Biochemist: How does a binder grip a helical surface where positive and negative charges sit among hydrophobic side chains? That is the problem posed by this Rrf2 family transcriptional regulator from Bacteroidota.

The target sequence: MLTLSKKSRYALLALTRLAKDYGKGPILISDISISEQIPQRFLETILLELKKIGVLGSKLGKTGGYYLIKKPDEVSLDDIIRHFEGSIAMLYCISEKSYQPCEFCKKEENCKIRNVFKEIRDNTVSVLKKTTLDQLID

The starting minibinder, 73 residues long: MSPPPFSEAWYRELERMSYEILKDPERFAEVKRQIRAWAKRKGLEEEFDLQGDFGETEFIVWYRYFMEDLAAQ

Computed backbone of the complex, before any changes:
Amino acid sequence: MLTLSKKSRYALLALTRLAKDYGKGPILISDISISEQIPQRFLETILLELKKIGVLGSKLGKTGGYYLIKKPDEVSLDDIIRHFEGSIAMLYCISEKSYQPCEFCKKEENCKIRNVFKEIRDNTVSVLKKTTLDQLID
Amino acid sequence: MSPPPFSEAWYRELERMSYEILKDPERFAEVKRQIRAWAKRKGLEEEFDLQGDFGETEFIVWYRYFMEDLAAQ
Repeated sequence: MLTLSKKSRYALLALTRLAKDYGKGPILISDISISEQIPQRFLETILLELKKIGVLGSKLGKTGGYYLIKKPDEVSLDDIIRHFEGSIAMLYCISEKSYQPCEFCKKEENCKIRNVFKEIRDNTVSVLKKTTLDQLID
Repeated sequence: MSPPPFSEAWYRELERMSYEILKDPERFAEVKRQIRAWAKRKGLEEEFDLQGDFGETEFIVWYRYFMEDLAAQ
């Protein structure tokens, strides 16, 4: 996967917006939609998913809103991207969840191409694990 | 007797109904088809990629929007 899905990109924008006001109470869906320029109905599906995985809480009712349950320094980009994308791999033969053997590879353990892209994947995951929401707010 | 539209009880009933529909693959497929057709007629395609991942979370949210629009007519 060379490009994050629209869902992942919007999730990161919404989360950084919520992290900015961490601890200041729920933020209205409409306010997040306007400030981050995310279509509101699309945003609602994303926020509900983040609630289901324990990152967000919500306040019910007409004036309902969302807030971070986890501290911004406790939410890594790896957690979010893995949830929405499944795996971080440019080749199926290095995928953690969508593994498929390479049609052209004689042996995976000896494949120099696979090894290079496995190293790229491992470095990418390392950066994503080290990057938390608190590092993305101004 | 059905709860008044847009009441708290009505929204609880919508959520209950959405989970009942999800349990029935034939009904889920049919209602999903209706929601996609409705969203297209309303010009809502840019707000959500209805051709993409349309799972449980998407259904719960969009079923509510769909039913709200029906009740407002």

Structural biologist: All the structures and effects I describe are computed, with no experimental test behind them. Substitutions are always in the binder, and each design is compared with the baseline, the best so far.

Biochemist: The start has no reliable pose, so its contacts are unknown. What happens to binding with R12E+F48Y+T57S?

Structural biologist: It is predicted to stay roughly unchanged, so we keep the start. Binder Y48 rests on target F42, S57 hydrogen-bonds to target E49 and K52, and E12 has no lasting partner. These contacts bring no evident advantage.

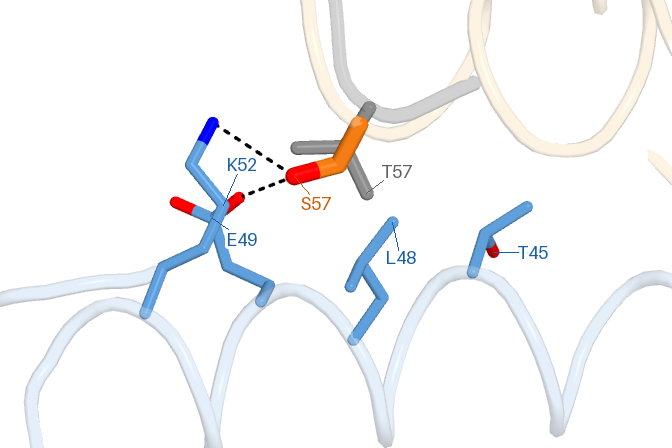
T57S beside target T45, L48, E49 and K52, with the old side chain gray, the new one orange and target residues blue. The close-ups each come from a single predicted structure, whose polar contacts are dashed; the description keeps to bonds found in a majority of the models.

Biochemist: From the same unplaced start, is E56K+Y65I, in helix 4, a gain or a loss?

Structural biologist: A predicted loss. The binder still has no dependable placement, so contacts cannot explain it.

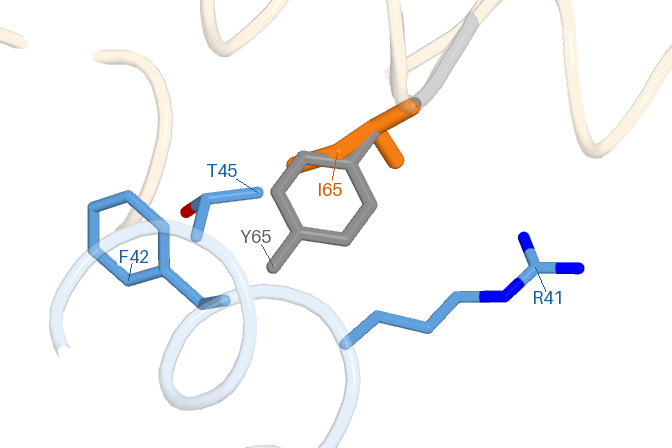
Y65I near target R41, F42 and T45, with the old binder overlaid on the new pose.

Biochemist: Does D53W+W62D, in a loop and helix 4, raise, lower or preserve binding?

Structural biologist: It roughly preserves predicted binding, and the start stays. Binder D62 forms a salt bridge with target R41, while W53 finds no consistent contact.

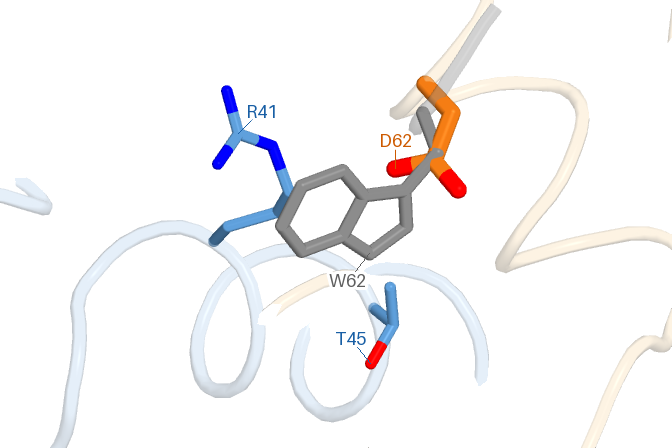
W62D with target R41 and T45.

Biochemist: What happens with L44I+Q51S+D53E, in helix 3 and the following loop?

Structural biologist: Predicted binding improves greatly, making this the baseline. Binder I44 lies against target R41, S51 grazes target K7, F42 and T45, and E53 has no steady partner. The small serine may let the helix settle, but no substitution is isolated here.

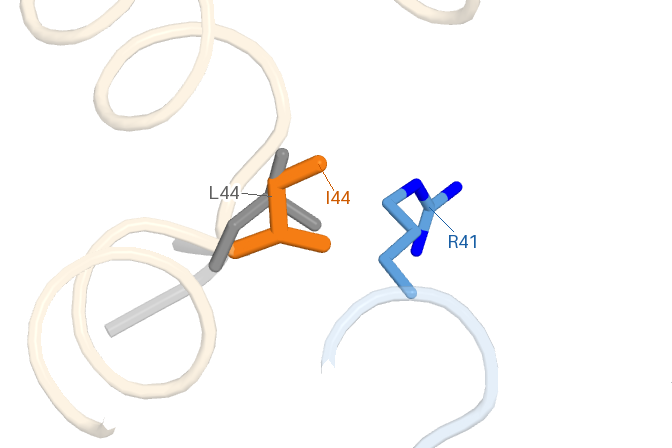
L44I beside target R41.

Biochemist: Binder T57 now touches target T45, L48 and E49, and hydrogen-bonds to E49 and K52. Is T57S alone a gain or a loss?

Structural biologist: A predicted gain, which we carry forward. Serine gives up target T45 but keeps the rest, and binder E56 now packs against target K52. Removing the methyl probably eases a tight fit while sparing the hydroxyl.

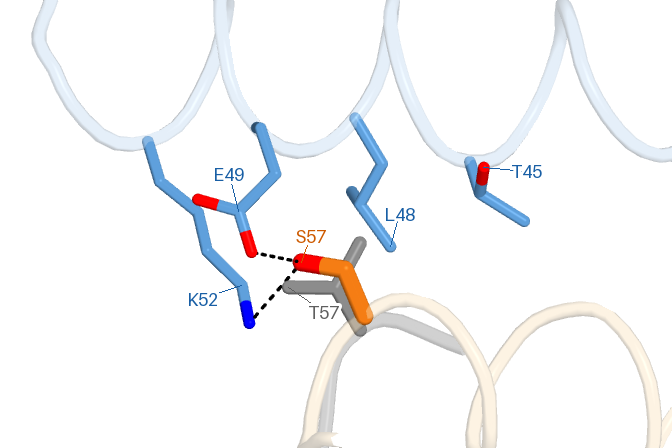
T57S among target T45, L48, E49 and K52.

Biochemist: Binder E56 also forms a salt bridge with target K52. Does E56Y raise, lower or preserve binding?

Structural biologist: It sharply lowers predicted binding. Tyrosine only brushes K52. Binder S57 loses its hydrogen bond to that lysine, and E47 its bond to the target F42 backbone, although Y65 gains packing on target E44. Losing the charge pair probably unsettles the interface.

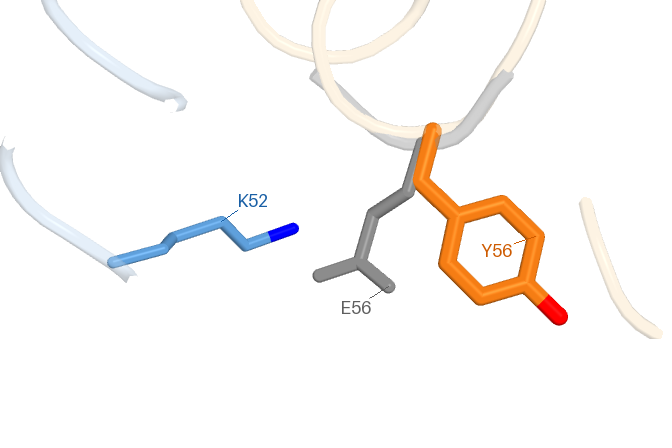
E56Y beside target K52.

Biochemist: Binder I44 meets target R41, S51 skims the surface, and E56 pairs with target K52. What happens with I44L+S51Q+E56D?

Structural biologist: Modelled binding gets weaker. L44 still meets the arginine, but Q51 has no lasting contact and D56 hardly reaches the lysine. Binder L50 leaves target P39, while Y65 gains packing on target E44. Aspartate's shorter reach may contribute.

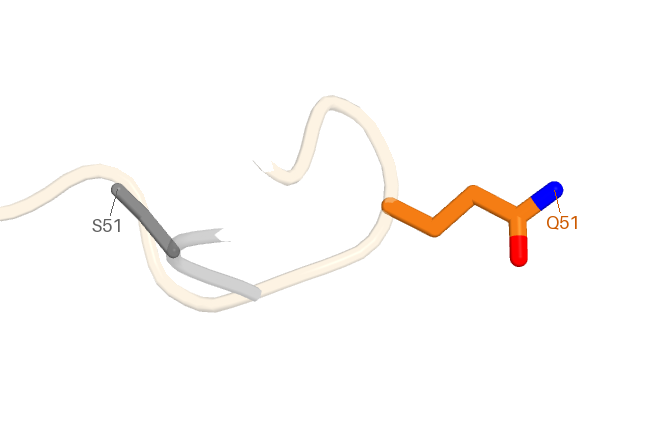
S51Q, with the old binder overlaid on the new pose and no target residue close enough to draw.

Biochemist: Binder S57 sits against target L48 and bonds to target E49 and K52. Is S57L a gain or a loss?

Structural biologist: A large predicted loss. Leucine keeps only packing on target E49. Binder E56 loses target K52, and binder I60 loses target L48. A bulky side chain without a hydroxyl seems to pry this patch apart.

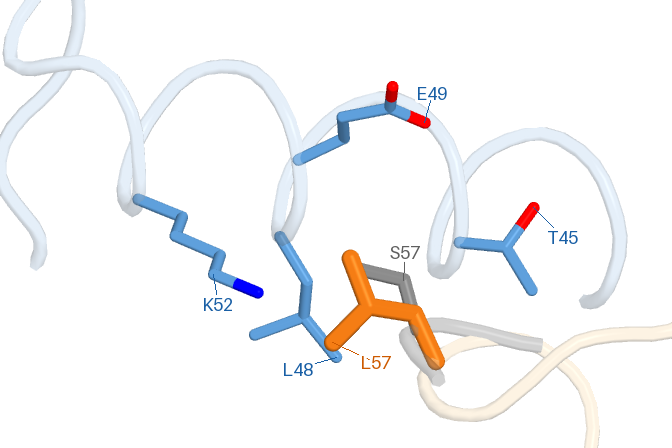
S57L among target T45, L48, E49 and K52.

Biochemist: Binder E47 touches target P39, pairs with target R41 and hydrogen-bonds to the backbone of R41 and F42. Binder E56 and I60 hold target K52 and L48, respectively. Does E47R+E56D+I60T raise, lower or preserve binding?

Structural biologist: It lowers predicted binding severely, leaving no reliable pose. Arginine would plausibly repel target R41 and cannot accept backbone hydrogen bonds, though the other substitutions may share the blame.

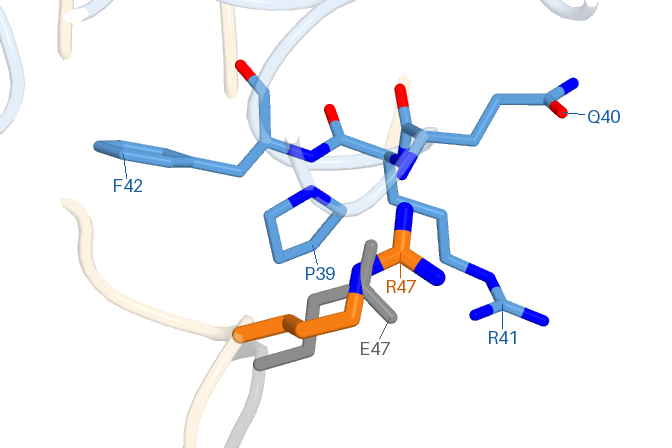
E47R overlaid on the baseline pose, with target P39, Q40, R41 and F42.

Biochemist: Binder Y65 rests on target R41 and hydrogen-bonds to target E44. What happens with Y65Q?

Structural biologist: Computed binding gets much weaker, and the placement becomes uncertain. Glutamine can also hydrogen-bond, so the ring's packing and reach probably matter.

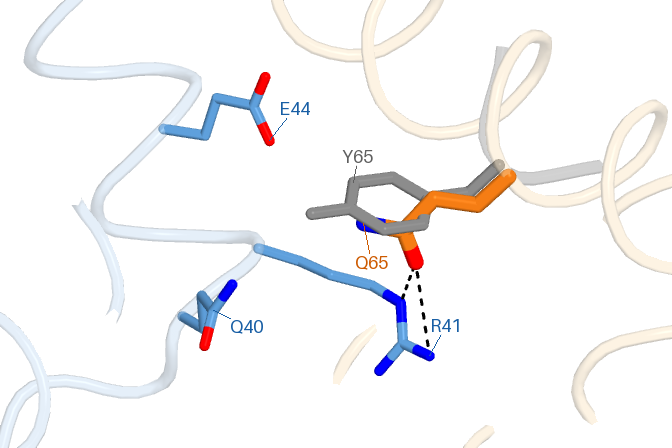
Y65Q with target Q40, R41 and E44.

Biochemist: Binder E58 pairs with target K7 and touches target T45, but lies near the negative target E49. Binder F59 has no steady partner. Is E58D+F59L a gain or a loss?

Structural biologist: A predicted gain, and the new baseline. D58 keeps the salt bridge while shedding the T45 contact and the nearby like charge, and L59 stays off the target. Reduced repulsion is plausible, though the leucine could contribute.

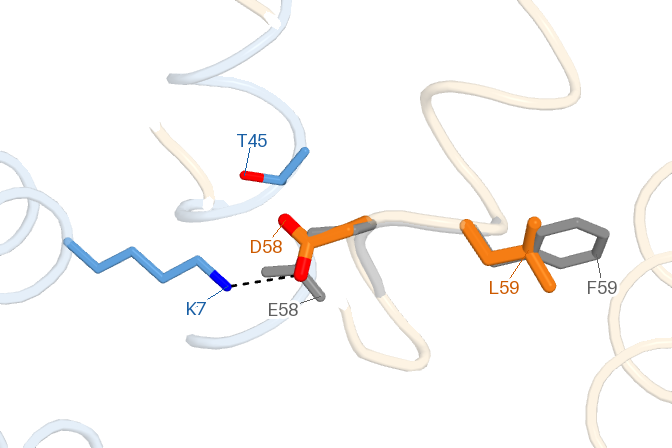
E58D+F59L with target K7 and T45.

Biochemist: Binder L50 nestles against target K6, P39 and F42, E53 grazes target K7, and Y65 holds target R41 and E44. Does L50G+E53G+Y65I raise, lower or preserve binding?

Structural biologist: It greatly lowers expected binding, with no trustworthy pose. The glycines remove side chains and may loosen the backbone, while isoleucine lacks tyrosine's ring and hydroxyl. Their effects cannot be separated.

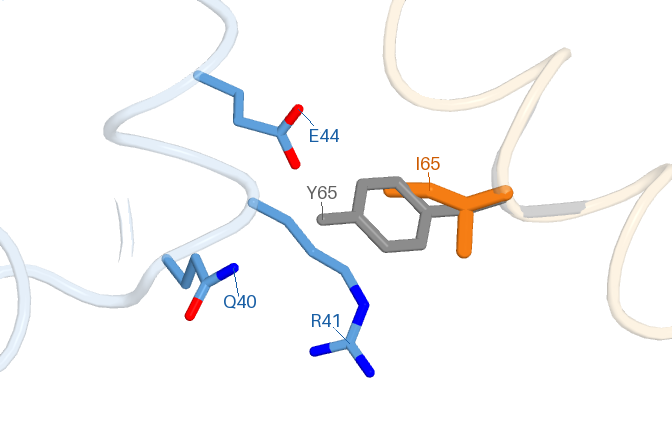
Y65I overlaid on the baseline pose, with target Q40, R41 and E44.

Biochemist: Binder Y19, in helix 1, brushes target K52, while E47 and S57 make their hydrogen bonds. What happens with Y19E+E47M+S57H?

Structural biologist: Predicted binding gets far weaker, and no clear pose emerges. Methionine lacks the carboxylate that meets target R41, and histidine may crowd serine's niche. Either could be responsible.

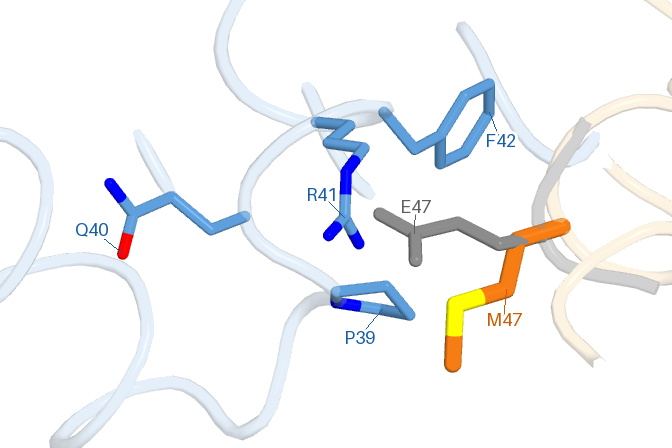
E47M overlaid on the baseline pose, with target P39, Q40, R41 and F42.

Biochemist: Binder V31, in helix 2, has no regular target contact, S51 skims target K7 and F42, and W62 leans on target R41. Is V31L+S51Y+W62F a gain or a loss?

Structural biologist: A heavy predicted loss, without a dependable pose. Tyrosine may be too large at 51, or phenylalanine may cover the arginine less well, but neither is tested alone.

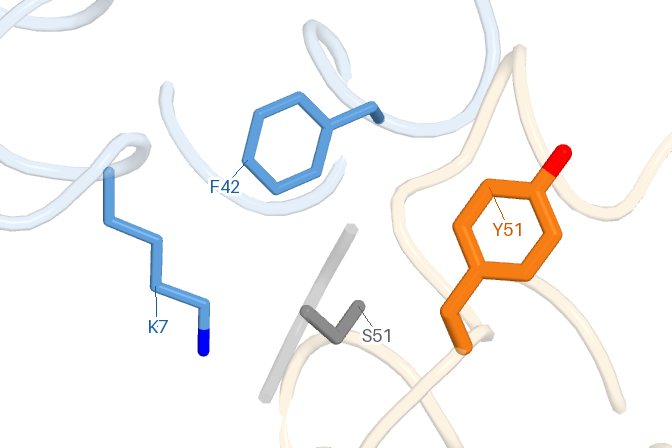
S51Y overlaid on the baseline pose, with target K7 and F42.

Biochemist: With binder S51 still skimming the surface and E56 paired to target K52, does S51Q+E56D raise, lower or preserve binding?

Structural biologist: It lowers modelled binding steeply. Yet Q51 packs against target F42 and hydrogen-bonds to target T45, and D56 keeps the salt bridge. The aspartate also sits near target E49, so repulsion may contribute. Added contacts do not guarantee a better design.

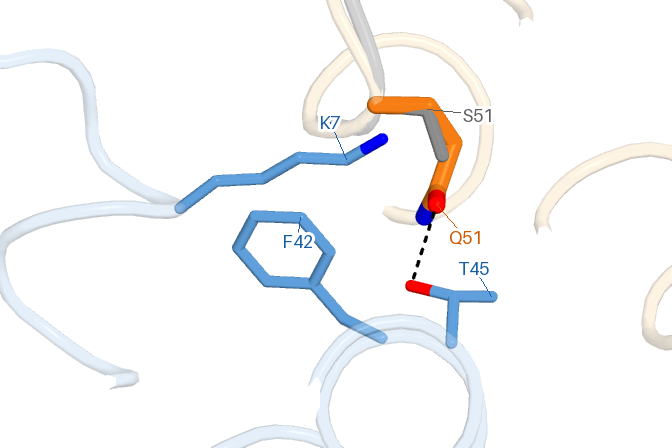
S51Q with target K7, F42 and T45.

Biochemist: What happens with E56Q alone, at that same salt bridge?

Structural biologist: Predicted binding gets much weaker, and the pose is no longer reliable. Glutamine is about glutamate's size but neutral, which suggests the charge matters.

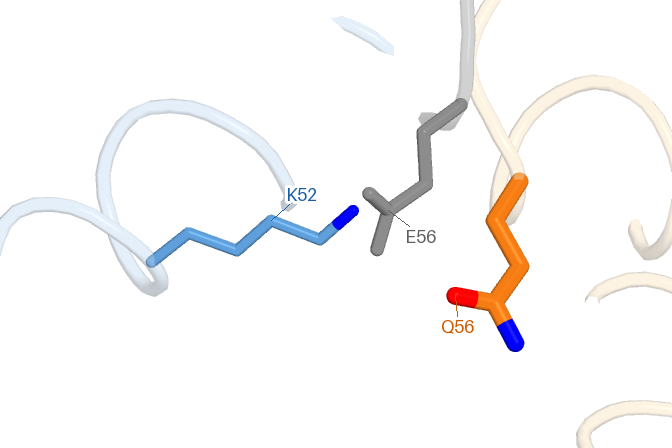
E56Q overlaid on the baseline pose, with target K52.

Biochemist: Binder L22, A37 and D49, in helices 1, 2 and 3, make no sustained target contact. Is L22A+A37E+D49E a gain or a loss?

Structural biologist: A predicted gain, and we keep it. The new residues also stay off the target, and binder E56 loses its packing on target K52 while retaining the salt bridge. The contacts do not explain this improvement.

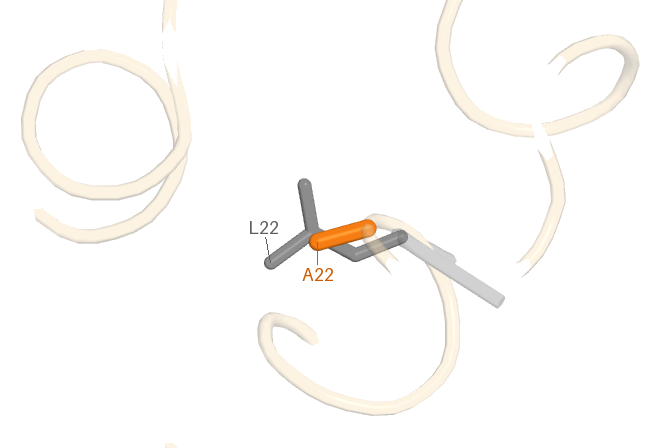
L22A, with no target residue close enough to draw.

Biochemist: Binder E47 grips target R41 and the adjoining backbone, and L50 covers target K6, P39 and F42. Does E47D+L50K raise, lower or preserve binding?

Structural biologist: It lowers predicted binding drastically, leaving the placement unresolved. Aspartate may fall short of the backbone, while lysine would bring positive charge to a hydrophobic patch beside target K6.

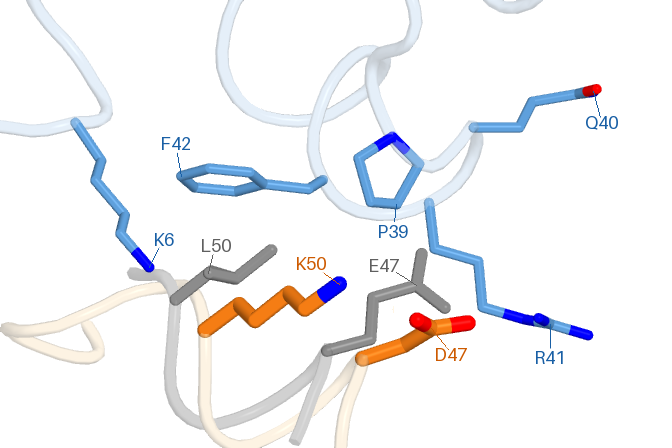
E47D+L50K with target K6, P39, Q40, R41 and F42.

Biochemist: Which design is best overall?

Structural biologist: The one carrying L22A+A37E+L44I+D49E+Q51S+D53E+T57S+E58D+F59L. It is predicted to bind far better than the start, with a confidently modelled interface.

Its sequence: MSPPPFSEAWYRELERMSYEIAKDPERFAEVKRQIREWAKRKGIEEEFELSGEFGESDLIVWYRYFMEDLAAQ

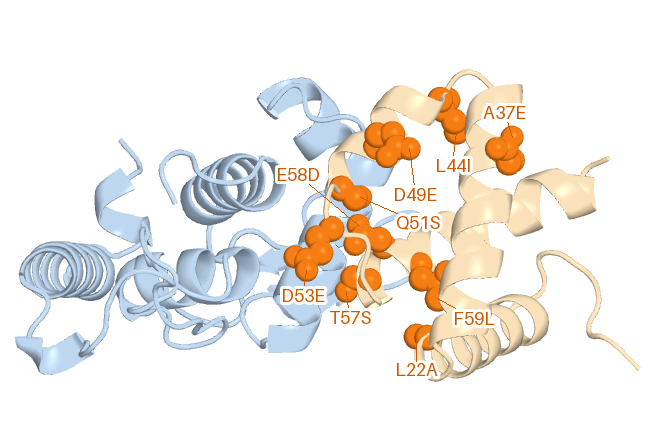
The final complex, with the target pale blue, the binder pale orange and side chains that differ from the start as orange spheres.

Biochemist: So what does this target want from a binder?

Structural biologist: The predictions favor surrounding target R41 with binder I44, W62 and Y65, while E47 pairs with its charge and bonds to the nearby backbone. Hydrophobic binder residues fill in: L50 on target P39 and F42, I60 on target L48, and V61 on target E44 and T45. Binder R64 and Y65 give target E44 polar partners.

They also favor glutamate at binder 56 for target K52, with a small hydroxyl-bearing serine at 57. Binder D58 and the backbone of E53 engage target K7.

Single substitutions argue against neutralizing 56, putting a bulky hydrophobe at 57 or removing the ring at 65. Combined ones suggest, less firmly, keeping glutamate at 47, leucine at 50 and a small residue at 51, and holding acidic groups away from target E49.